Student: What is the target, and where does the binder sit on it?

Tutor: It is a bacterial DUF718 domain-containing protein, and the binder is a nanobody modelled against a mostly helical patch with a short stretch of loop. All the structures and binding effects here are predictions, not measurements.

Student: The target sequence is: MTAFNAVRFHVKPGQNQAFIAAHQRVDRDWPGLRHVNMIQTGEQTFCIIGEWDSMEDLAAARPHMIATLDTFRDMLEGDTDPVSGPVVLQLK

The starting nanobody is: QVQLQESGGGLVQPGGSLRLSCAASGSISSFLGVGWYRQPPGKQREWVATILRFGALYYADSVKGRFAISRDNAKNTVYLQMNDLKPEDTAVYYCNAFTVRGSSWGQGTQVTVSS

The predicted pose of the binder on its target:
């Protein structure tokens, strides 16, 4: 069943462009990934949202996503607090 | 450049154990992590377990409590200890070492669980 994950980021002052560039260079050839987008939610805050074919595909990719996050943690403030889950109601 | 070679596969009875090895030709610490995957006969390759360079371990639900992934950096080798093996574990097992820009695969080792 379709699944989603979301990760929120608080980026250190002056690091926004480097943060976006770091995400652009990641190869996301992960099975079951449909779409992934990064939105800006405030001056220094971003959220990346992924849509997956299944919870199983998301789980297989989670170690890759965690390892990727580790490569740019020095640009971030605080914890990221990731969430994920299956779609229980599709409204559109 | 970096080459991976799996070993330790074979024929084993249900309930038995095997230890797979994934040896790298270069420093394994240059990767973000190493994962084990398997391809059962007639099925798509599926994820089994991953160890990240900082030591975090992840397992597929189907193998939790039976399989253990580990690493020896001095030997540039990642292991998969497989216990309480079942016929459903029959597959070619592959290791994969990955970075942000891509990954390297080994050639695979056959594991057959049969009574």
């Amino acid at each position: 069943m379709t699944a989603f994950n979301a990760v929120r980021f608080h980026v250190k002052p002056g690091q926004n462009q480097a943060f976006i560039a770091a995400h652009q260079r990641v190869d996301r050839d992960w099975p079951g990934l449909r779409h992934v987008n990064m939105i800006q939610t405030g001056e220094q805050t971003f959220c990346i949202i992924g849509e997956w074919d299944s919870m199983e595909d998301l789980a297989a990719a989670r170690p890759h996503m965690i390892a990727t996050l580790d490569t740019f943690r020095d640009m971030l403030e605080g914890d990221t607090d990731p969430v994920s889950g299956p779609v229980v109601l599709q409204l559109k | 450049q970096v080459q991976l070679q799996e070993s330790g596969g074979g024929l084993v009875q249900p309930g038995g154990s095997l230890r797979l090895s994934c040896a790298a030709s270069g420093s394994i610490s240059s990767f973000l992590g190493v994962g084990w995957y398997r391809q059962p006969p007639g099925k798509q390759r599926e994820w089994v377990a991953t160890i990240l360079r900082f030591g975090a371990l992840y397992y597929a639900d189907s193998v939790k409590g039976r399989f253990a992934i580990s690493r020896d950096n001095a030997k540039n080798t990642v292991y998969l200890q497989m216990n309480d093996l079942k016929p459903e574990d029959t597959a070619v097992y592959y290791c994969n070492a990955f970075t942000v820009r891509g990954s390297s695969w080994g050639q695979g080792t056959q594991v057959t669980v049969s009574s």

Numbering sequentially along each chain, rather than by an antibody scheme, what touches what?

Tutor: The binder's framework Trp47 rests on target Ala59 and Ala60, and its CDR1 Leu32 on target Ala67 and Thr71. In CDR2, Thr50, Leu52 and Tyr58 gather around target Pro63, while Phe54 meets target Asp70. In CDR3, Phe98 lies against target His64, Arg101 lies against target Arg25, and Val100 shares a backbone hydrogen bond with target Asp27.

Student: What happens on changing the binder's Leu32 to Met?

Tutor: Predicted affinity is lower, so the starting design remains the running best. Leucine touches target Ala67 and Thr71, but with the longer, more flexible methionine there is no reliable pose from which to read new contacts.

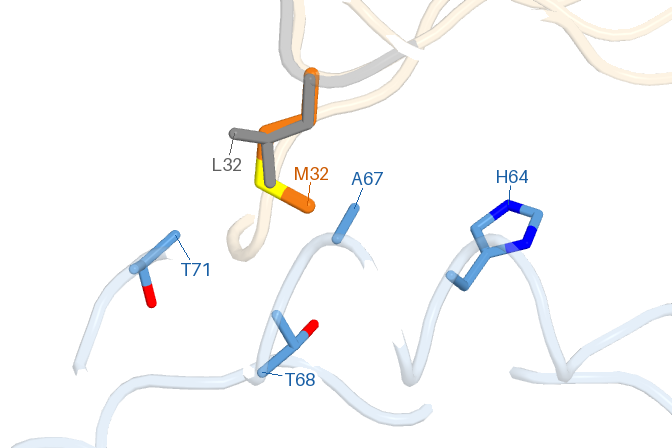
Binder Leu32 to Met, with the old side chain gray, the new one orange, and target His64, Ala67, Thr68 and Thr71 blue. Throughout, dashed lines are the polar contacts of just the one model drawn; the text counts only contacts that most of the models share.

Student: And Leu32 to Tyr?

Tutor: This variant is far inferior by the score, and its placement is uncertain. A bulky aromatic ring may not fit where leucine meets the target helix.

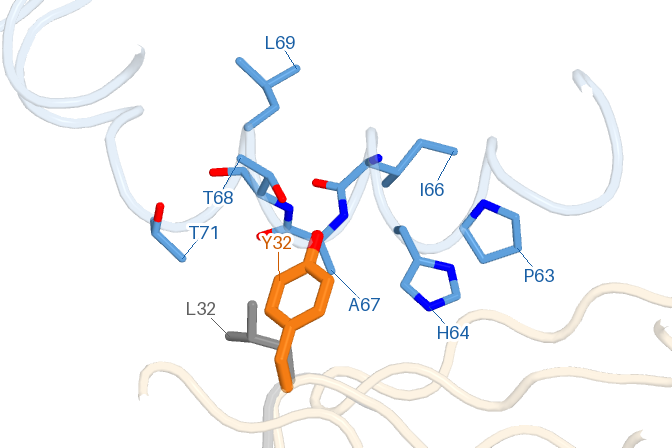
Leu32 to Tyr, overlaid on the earlier pose, near target Ala67, Thr68 and Thr71.

Student: What about Phe98 to Val, in CDR3?

Tutor: Predicted affinity is much lower. Phenylalanine lays its ring against target His64, and the short valine plausibly cannot fill that space, though no dependable model shows this.

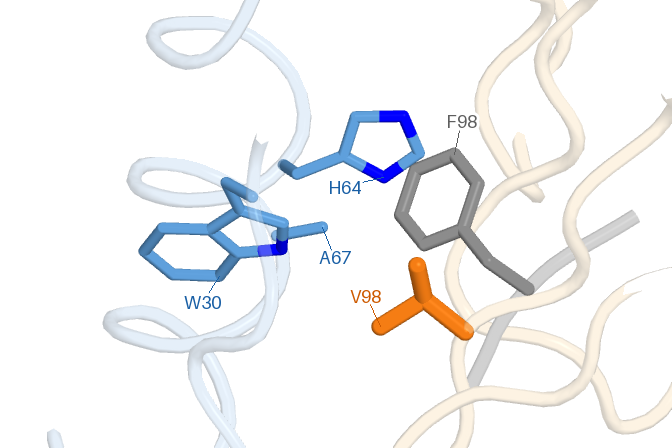
Phe98 to Val, with target Trp30, His64 and Ala67.

Student: How does Leu32 to His fare?

Tutor: By the score it is far inferior, again without a trustworthy pose. A rigid, polar ring probably suits the methyl groups of target Ala67 and Thr71 less well than leucine does.

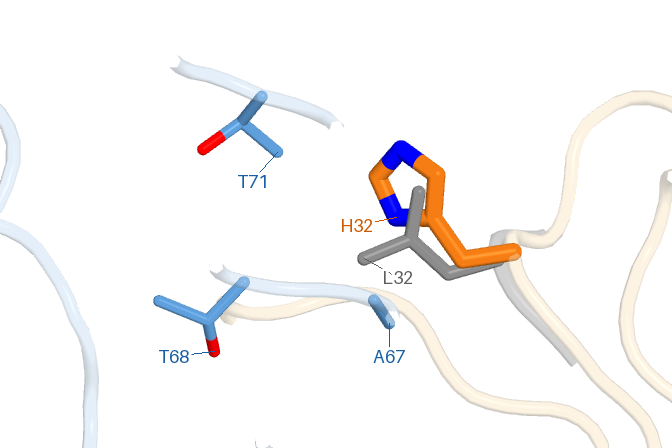
Leu32 to His, beside target Ala67, Thr68 and Thr71.

Student: What does Tyr58 to Phe do in CDR2?

Tutor: Predicted affinity is higher, and this becomes the running best. Both rings lie on target Pro63 and Ile66, so the contacts alone don't explain the gain. Perhaps removing the hydroxyl avoids the cost of partly burying a polar group beside these nonpolar residues.

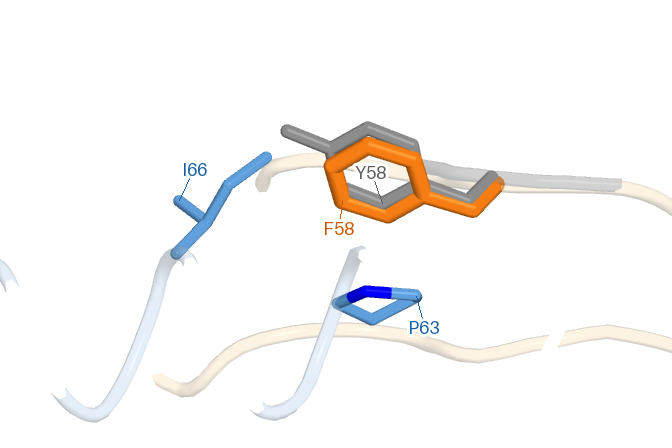
Tyr58 to Phe, with target Pro63 and Ile66.

Student: With Phe58 kept, what about Val100 to Leu?

Tutor: It is superior by the score and is carried forward. The backbone hydrogen bond to target Asp27 remains, and the side chain now reaches target Val26, Thr68 and Thr71. The extra carbon seems to let it fill space between the target's loop and helix.

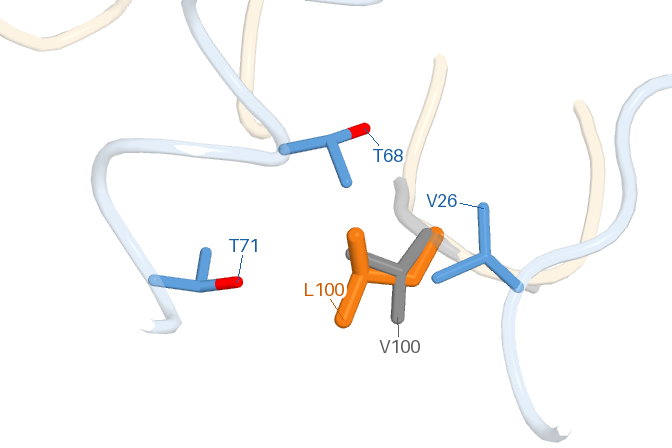
Val100 to Leu, with target Val26, Thr68 and Thr71.

Student: Suppose Thr50 to His, Phe98 to Leu and Leu100 to Gly come together?

Tutor: Predicted affinity is far lower, and the binder cannot be placed with confidence. Histidine adds bulk where threonine meets target Pro63, leucine replaces the ring on target His64, and glycine removes the side chain spanning loop and helix. Any of these could contribute.

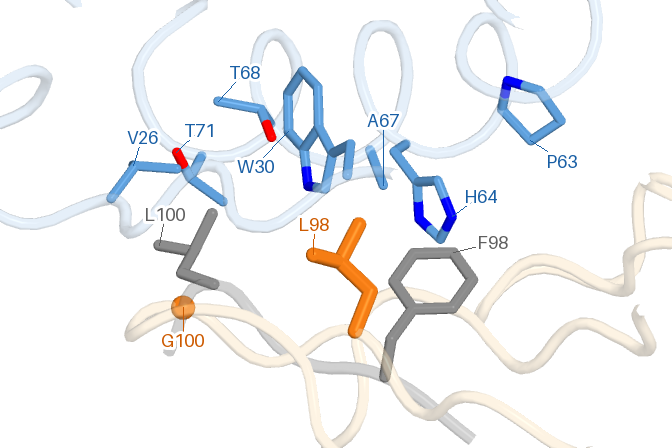
Leu100 to Gly and Phe98 to Leu, near target Val26, Pro63, His64 and Thr68.

Student: And Leu32 to Ala, Thr50 to Ser and Phe54 to Ser together?

Tutor: This variant has higher predicted affinity and becomes the running best. Binder Ala32 only grazes target Ala67, and Ser54 only grazes target Asp70, where their predecessors pack more fully. Ser50 still sits on target Pro63. Meanwhile binder Trp47 and Phe98 gain contact with target Pro63, and Phe58 with target Arg62. Smaller side chains may let the nanobody settle closer to the helix, but no single substitution can take the credit.

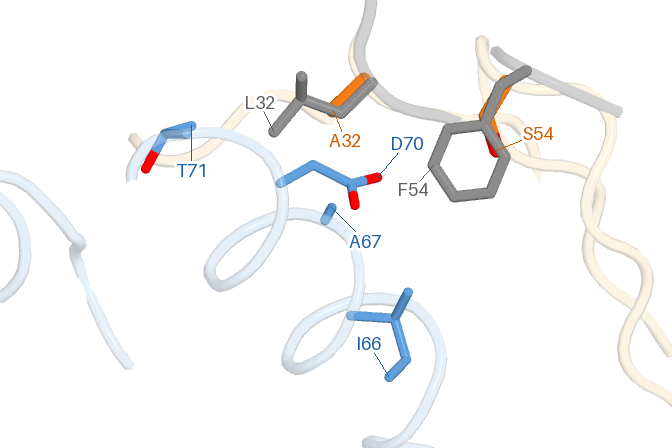
Leu32 to Ala and Phe54 to Ser, with target Ile66, Ala67, Asp70 and Thr71.

Student: Building on that, what about Ser54 to Gly, Phe98 to Tyr and Leu100 to Met?

Tutor: The combination is far inferior by the score and yields no reliable pose. In the running best, Phe98 touches target Pro63 and His64, while Leu100 touches target Val26, Ala67, Thr68 and Thr71. An added hydroxyl or an unbranched chain might disturb that fit, and glycine might loosen CDR2.

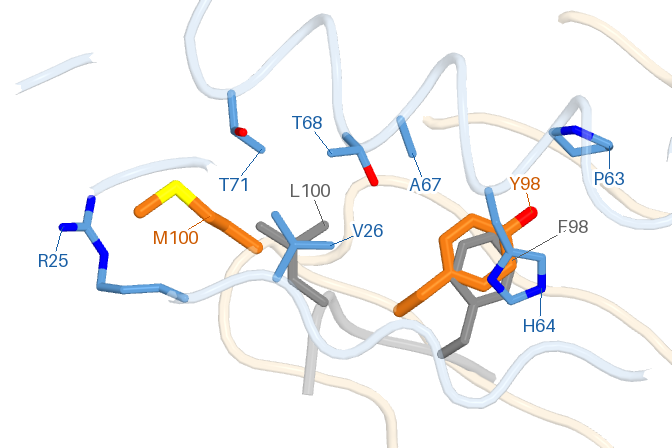
Leu100 to Met and Phe98 to Tyr, near target Val26, Pro63, His64 and Thr68.

Student: What if it is Ser54 to Arg, Phe98 to Tyr and Leu100 to Phe?

Tutor: Predicted affinity is again much lower, with the binder's position unresolved. All three side chains grow, so crowding is plausible. Tyr98 appears in both this variant and the previous one, but never alone, so it is only a suspect.

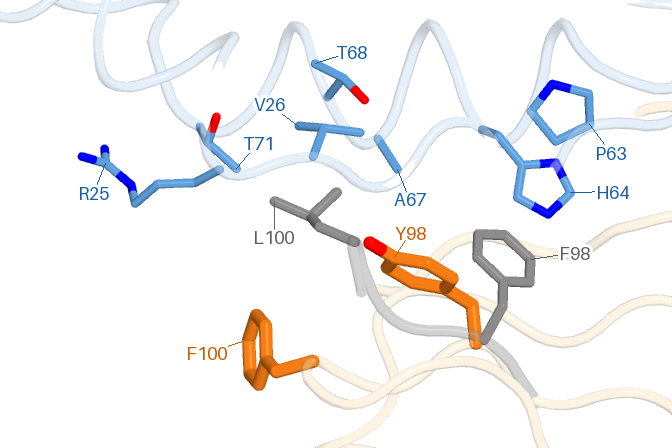
Leu100 to Phe and Phe98 to Tyr, overlaid on the earlier pose, near target Val26, Pro63, His64 and Thr71.

Student: How about Ser50 to Thr, Phe58 to Tyr and Leu100 to Gly?

Tutor: That is far inferior by the score. The pose shifts: Thr50 keeps target Pro63, but Tyr58 holds only that proline, losing target Arg62 and Ile66. Gly100 gives up leucine's packing and makes a backbone hydrogen bond to target Thr68, while binder Arg101 takes over the backbone bond with target Asp27. Binder Trp47 and Leu52 also lose contacts. Leucine may help hold CDR3 in register, although the other substitutions cloud that reading.

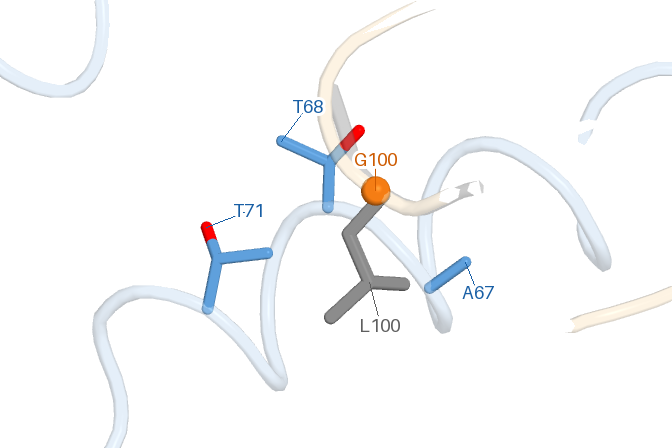
Leu100 to Gly, with the old binder overlaid on the new pose, near target Ala67, Thr68 and Thr71.

Student: What does Phe98 to Lys do alone?

Tutor: It gives much lower predicted affinity and no dependable pose. A flexible, charged chain is probably a poor substitute for a flat ring against target Pro63 and His64.

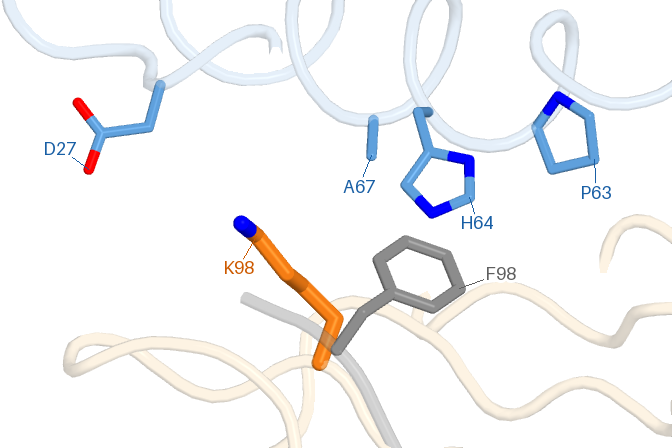
Phe98 to Lys, overlaid on the earlier pose, with target Asp27, Pro63, His64 and Ala67.

Student: And Leu100 to His?

Tutor: By the score, this is far inferior to the running best. Histidine keeps the backbone bond to target Asp27 and touches target Thr68 and Thr71, but loses target Val26 and Ala67. Binder Tyr37 gains a hydrogen bond to target His64, while binder Trp47 and Leu52 lose some packing and Arg101 loses its hydrogen bond to the backbone of target Arg25. The spot appears to prefer a nonpolar side chain shaped like leucine.

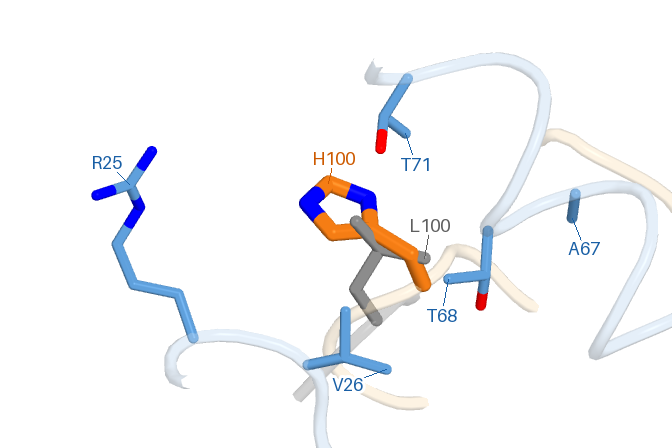
Leu100 to His, with target Arg25, Val26, Ala67, Thr68 and Thr71.

Student: What comes of Phe58 to Val?

Tutor: Predicted affinity is far lower. Valine still touches target Arg62 and Ile66 but no longer Pro63, and binder Trp47 and Leu52 lose target Ala59 and Ala67, respectively. New hydrogen bonds, from binder Tyr37 to the backbone of target Ala60 and from binder Gln44 to target Asp57, do not compensate. Aromatic faces stack well on proline, which may be what valine lacks.

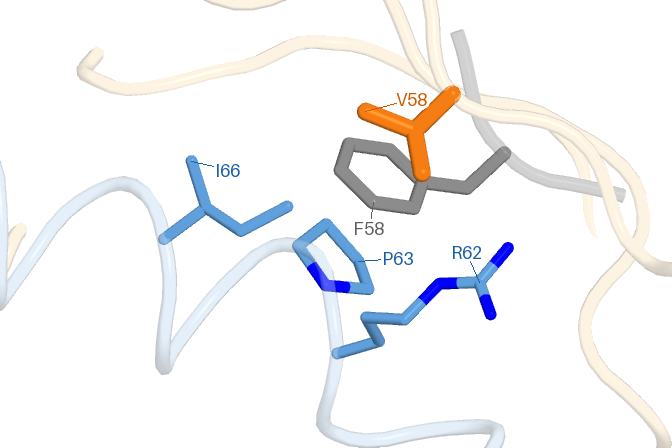
Phe58 to Val, with target Arg62, Pro63 and Ile66.

Student: How does Phe98 to Thr compare?

Tutor: It is far inferior by the score, and its contacts cannot be read with confidence. Small, polar threonine presumably cannot cover target Pro63 and His64 as the ring does.

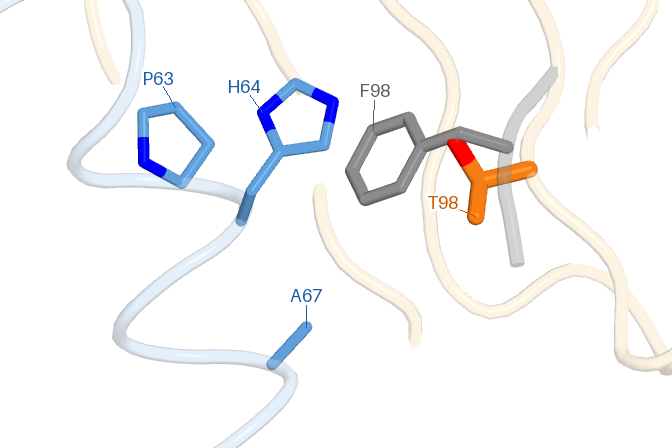
Phe98 to Thr, overlaid on the earlier pose, with target Pro63, His64 and Ala67.

Student: And Phe98 to Pro?

Tutor: Predicted affinity is much lower here too. The binder shifts, with Pro98 touching target His64, Ala67 and Thr68 but not Pro63. Binder Tyr37 and Arg53 gain hydrogen bonds to target His64 and the target Asp70 backbone, respectively. However, binder Trp47, Ser50 and Phe58 lose their respective contacts with target Ala59, Pro63 and Arg62. Losing the aromatic ring, or constraining the backbone, may unseat the surrounding interface.

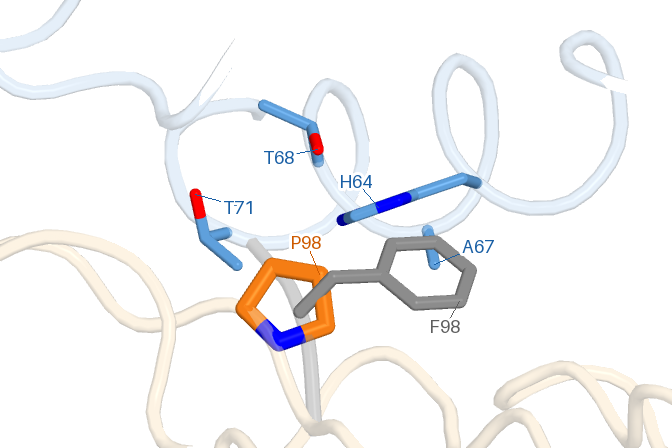
Phe98 to Pro, with the old binder overlaid on the new pose, near target His64, Ala67, Thr68 and Thr71.

Student: What about Leu100 to Ser?

Tutor: The variant is far inferior by the score. Serine retains the backbone bond to target Asp27 but packs only against target Thr68. Binder Arg101 loses its hydrogen bond to target Arg25 and sits near that residue's like charge, and binder Trp47 and Leu52 lose contacts. The backbone bond apparently isn't enough without leucine's packing.

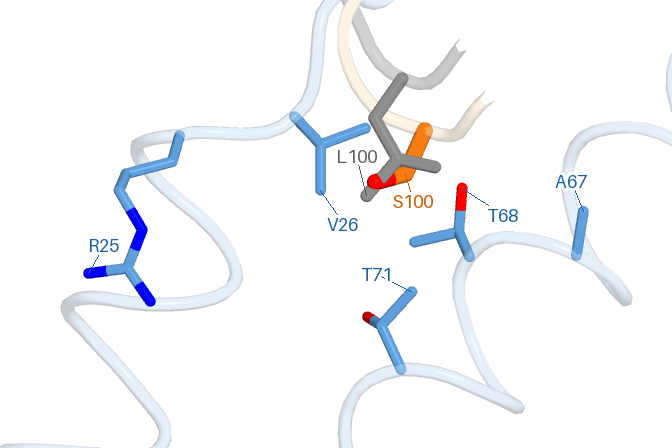
Leu100 to Ser, with target Arg25, Val26, Ala67, Thr68 and Thr71.

Student: And Leu100 to Arg?

Tutor: Predicted affinity is far lower, and no credible pose emerges. Arginine is probably too long and polar for leucine's niche, and target Arg25 might repel it.

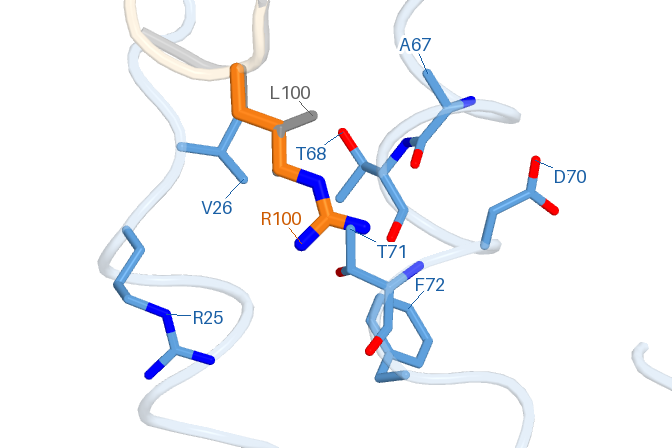
Leu100 to Arg, overlaid on the earlier pose, near target Arg25, Val26, Thr68 and Thr71.

Student: Which design is best overall?

Tutor: It is the one carrying Leu32 to Ala, Thr50 to Ser, Phe54 to Ser, Tyr58 to Phe and Val100 to Leu. Its predicted affinity is far higher than the starting design's, and its interface is modelled with confidence.

Its sequence is: QVQLQESGGGLVQPGGSLRLSCAASGSISSFAGVGWYRQPPGKQREWVASILRSGALFYADSVKGRFAISRDNAKNTVYLQMNDLKPEDTAVYYCNAFTLRGSSWGQGTQVTVSS

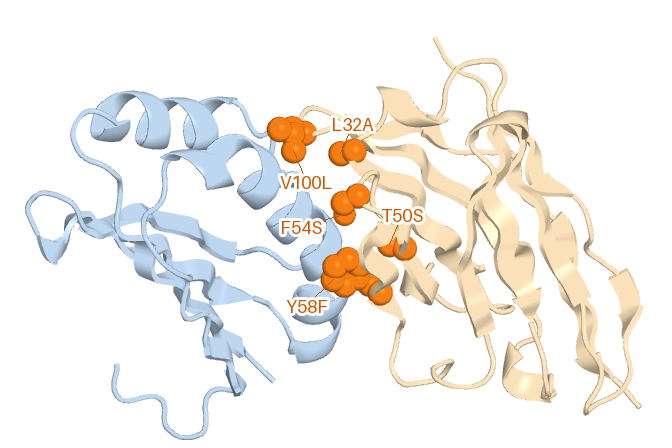
The whole final complex, with the target pale blue, the binder pale orange, and side chains that differ from the start as orange spheres.

Student: So what does this target want from a binder?

Tutor: The predictions favor close, largely nonpolar packing around target Pro63, supplied by binder Trp47, Ser50, Leu52, Phe58 and Phe98. Phenylalanine is preferred at binder position 58 over both tyrosine and valine, and at 98 over every replacement tried.

At binder position 100 they favor leucine, bridging target Val26 to Ala67, Thr68 and Thr71 while its backbone bonds to target Asp27. Beside it, binder Arg101 forms a salt bridge with target Asp27 and a hydrogen bond to the target Arg25 backbone. Binder Trp47, Leu52 and Arg101 are never varied, so their importance is inferred from contacts alone.

Small side chains at binder positions 32, 50 and 54 are favored as a set. The predictions argue against bulky rings at 32, against losing the aromatic ring at 58 or 98, and against tiny, polar or charged residues at 100. In these models, new hydrogen bonds elsewhere do not make up for losing that central packing.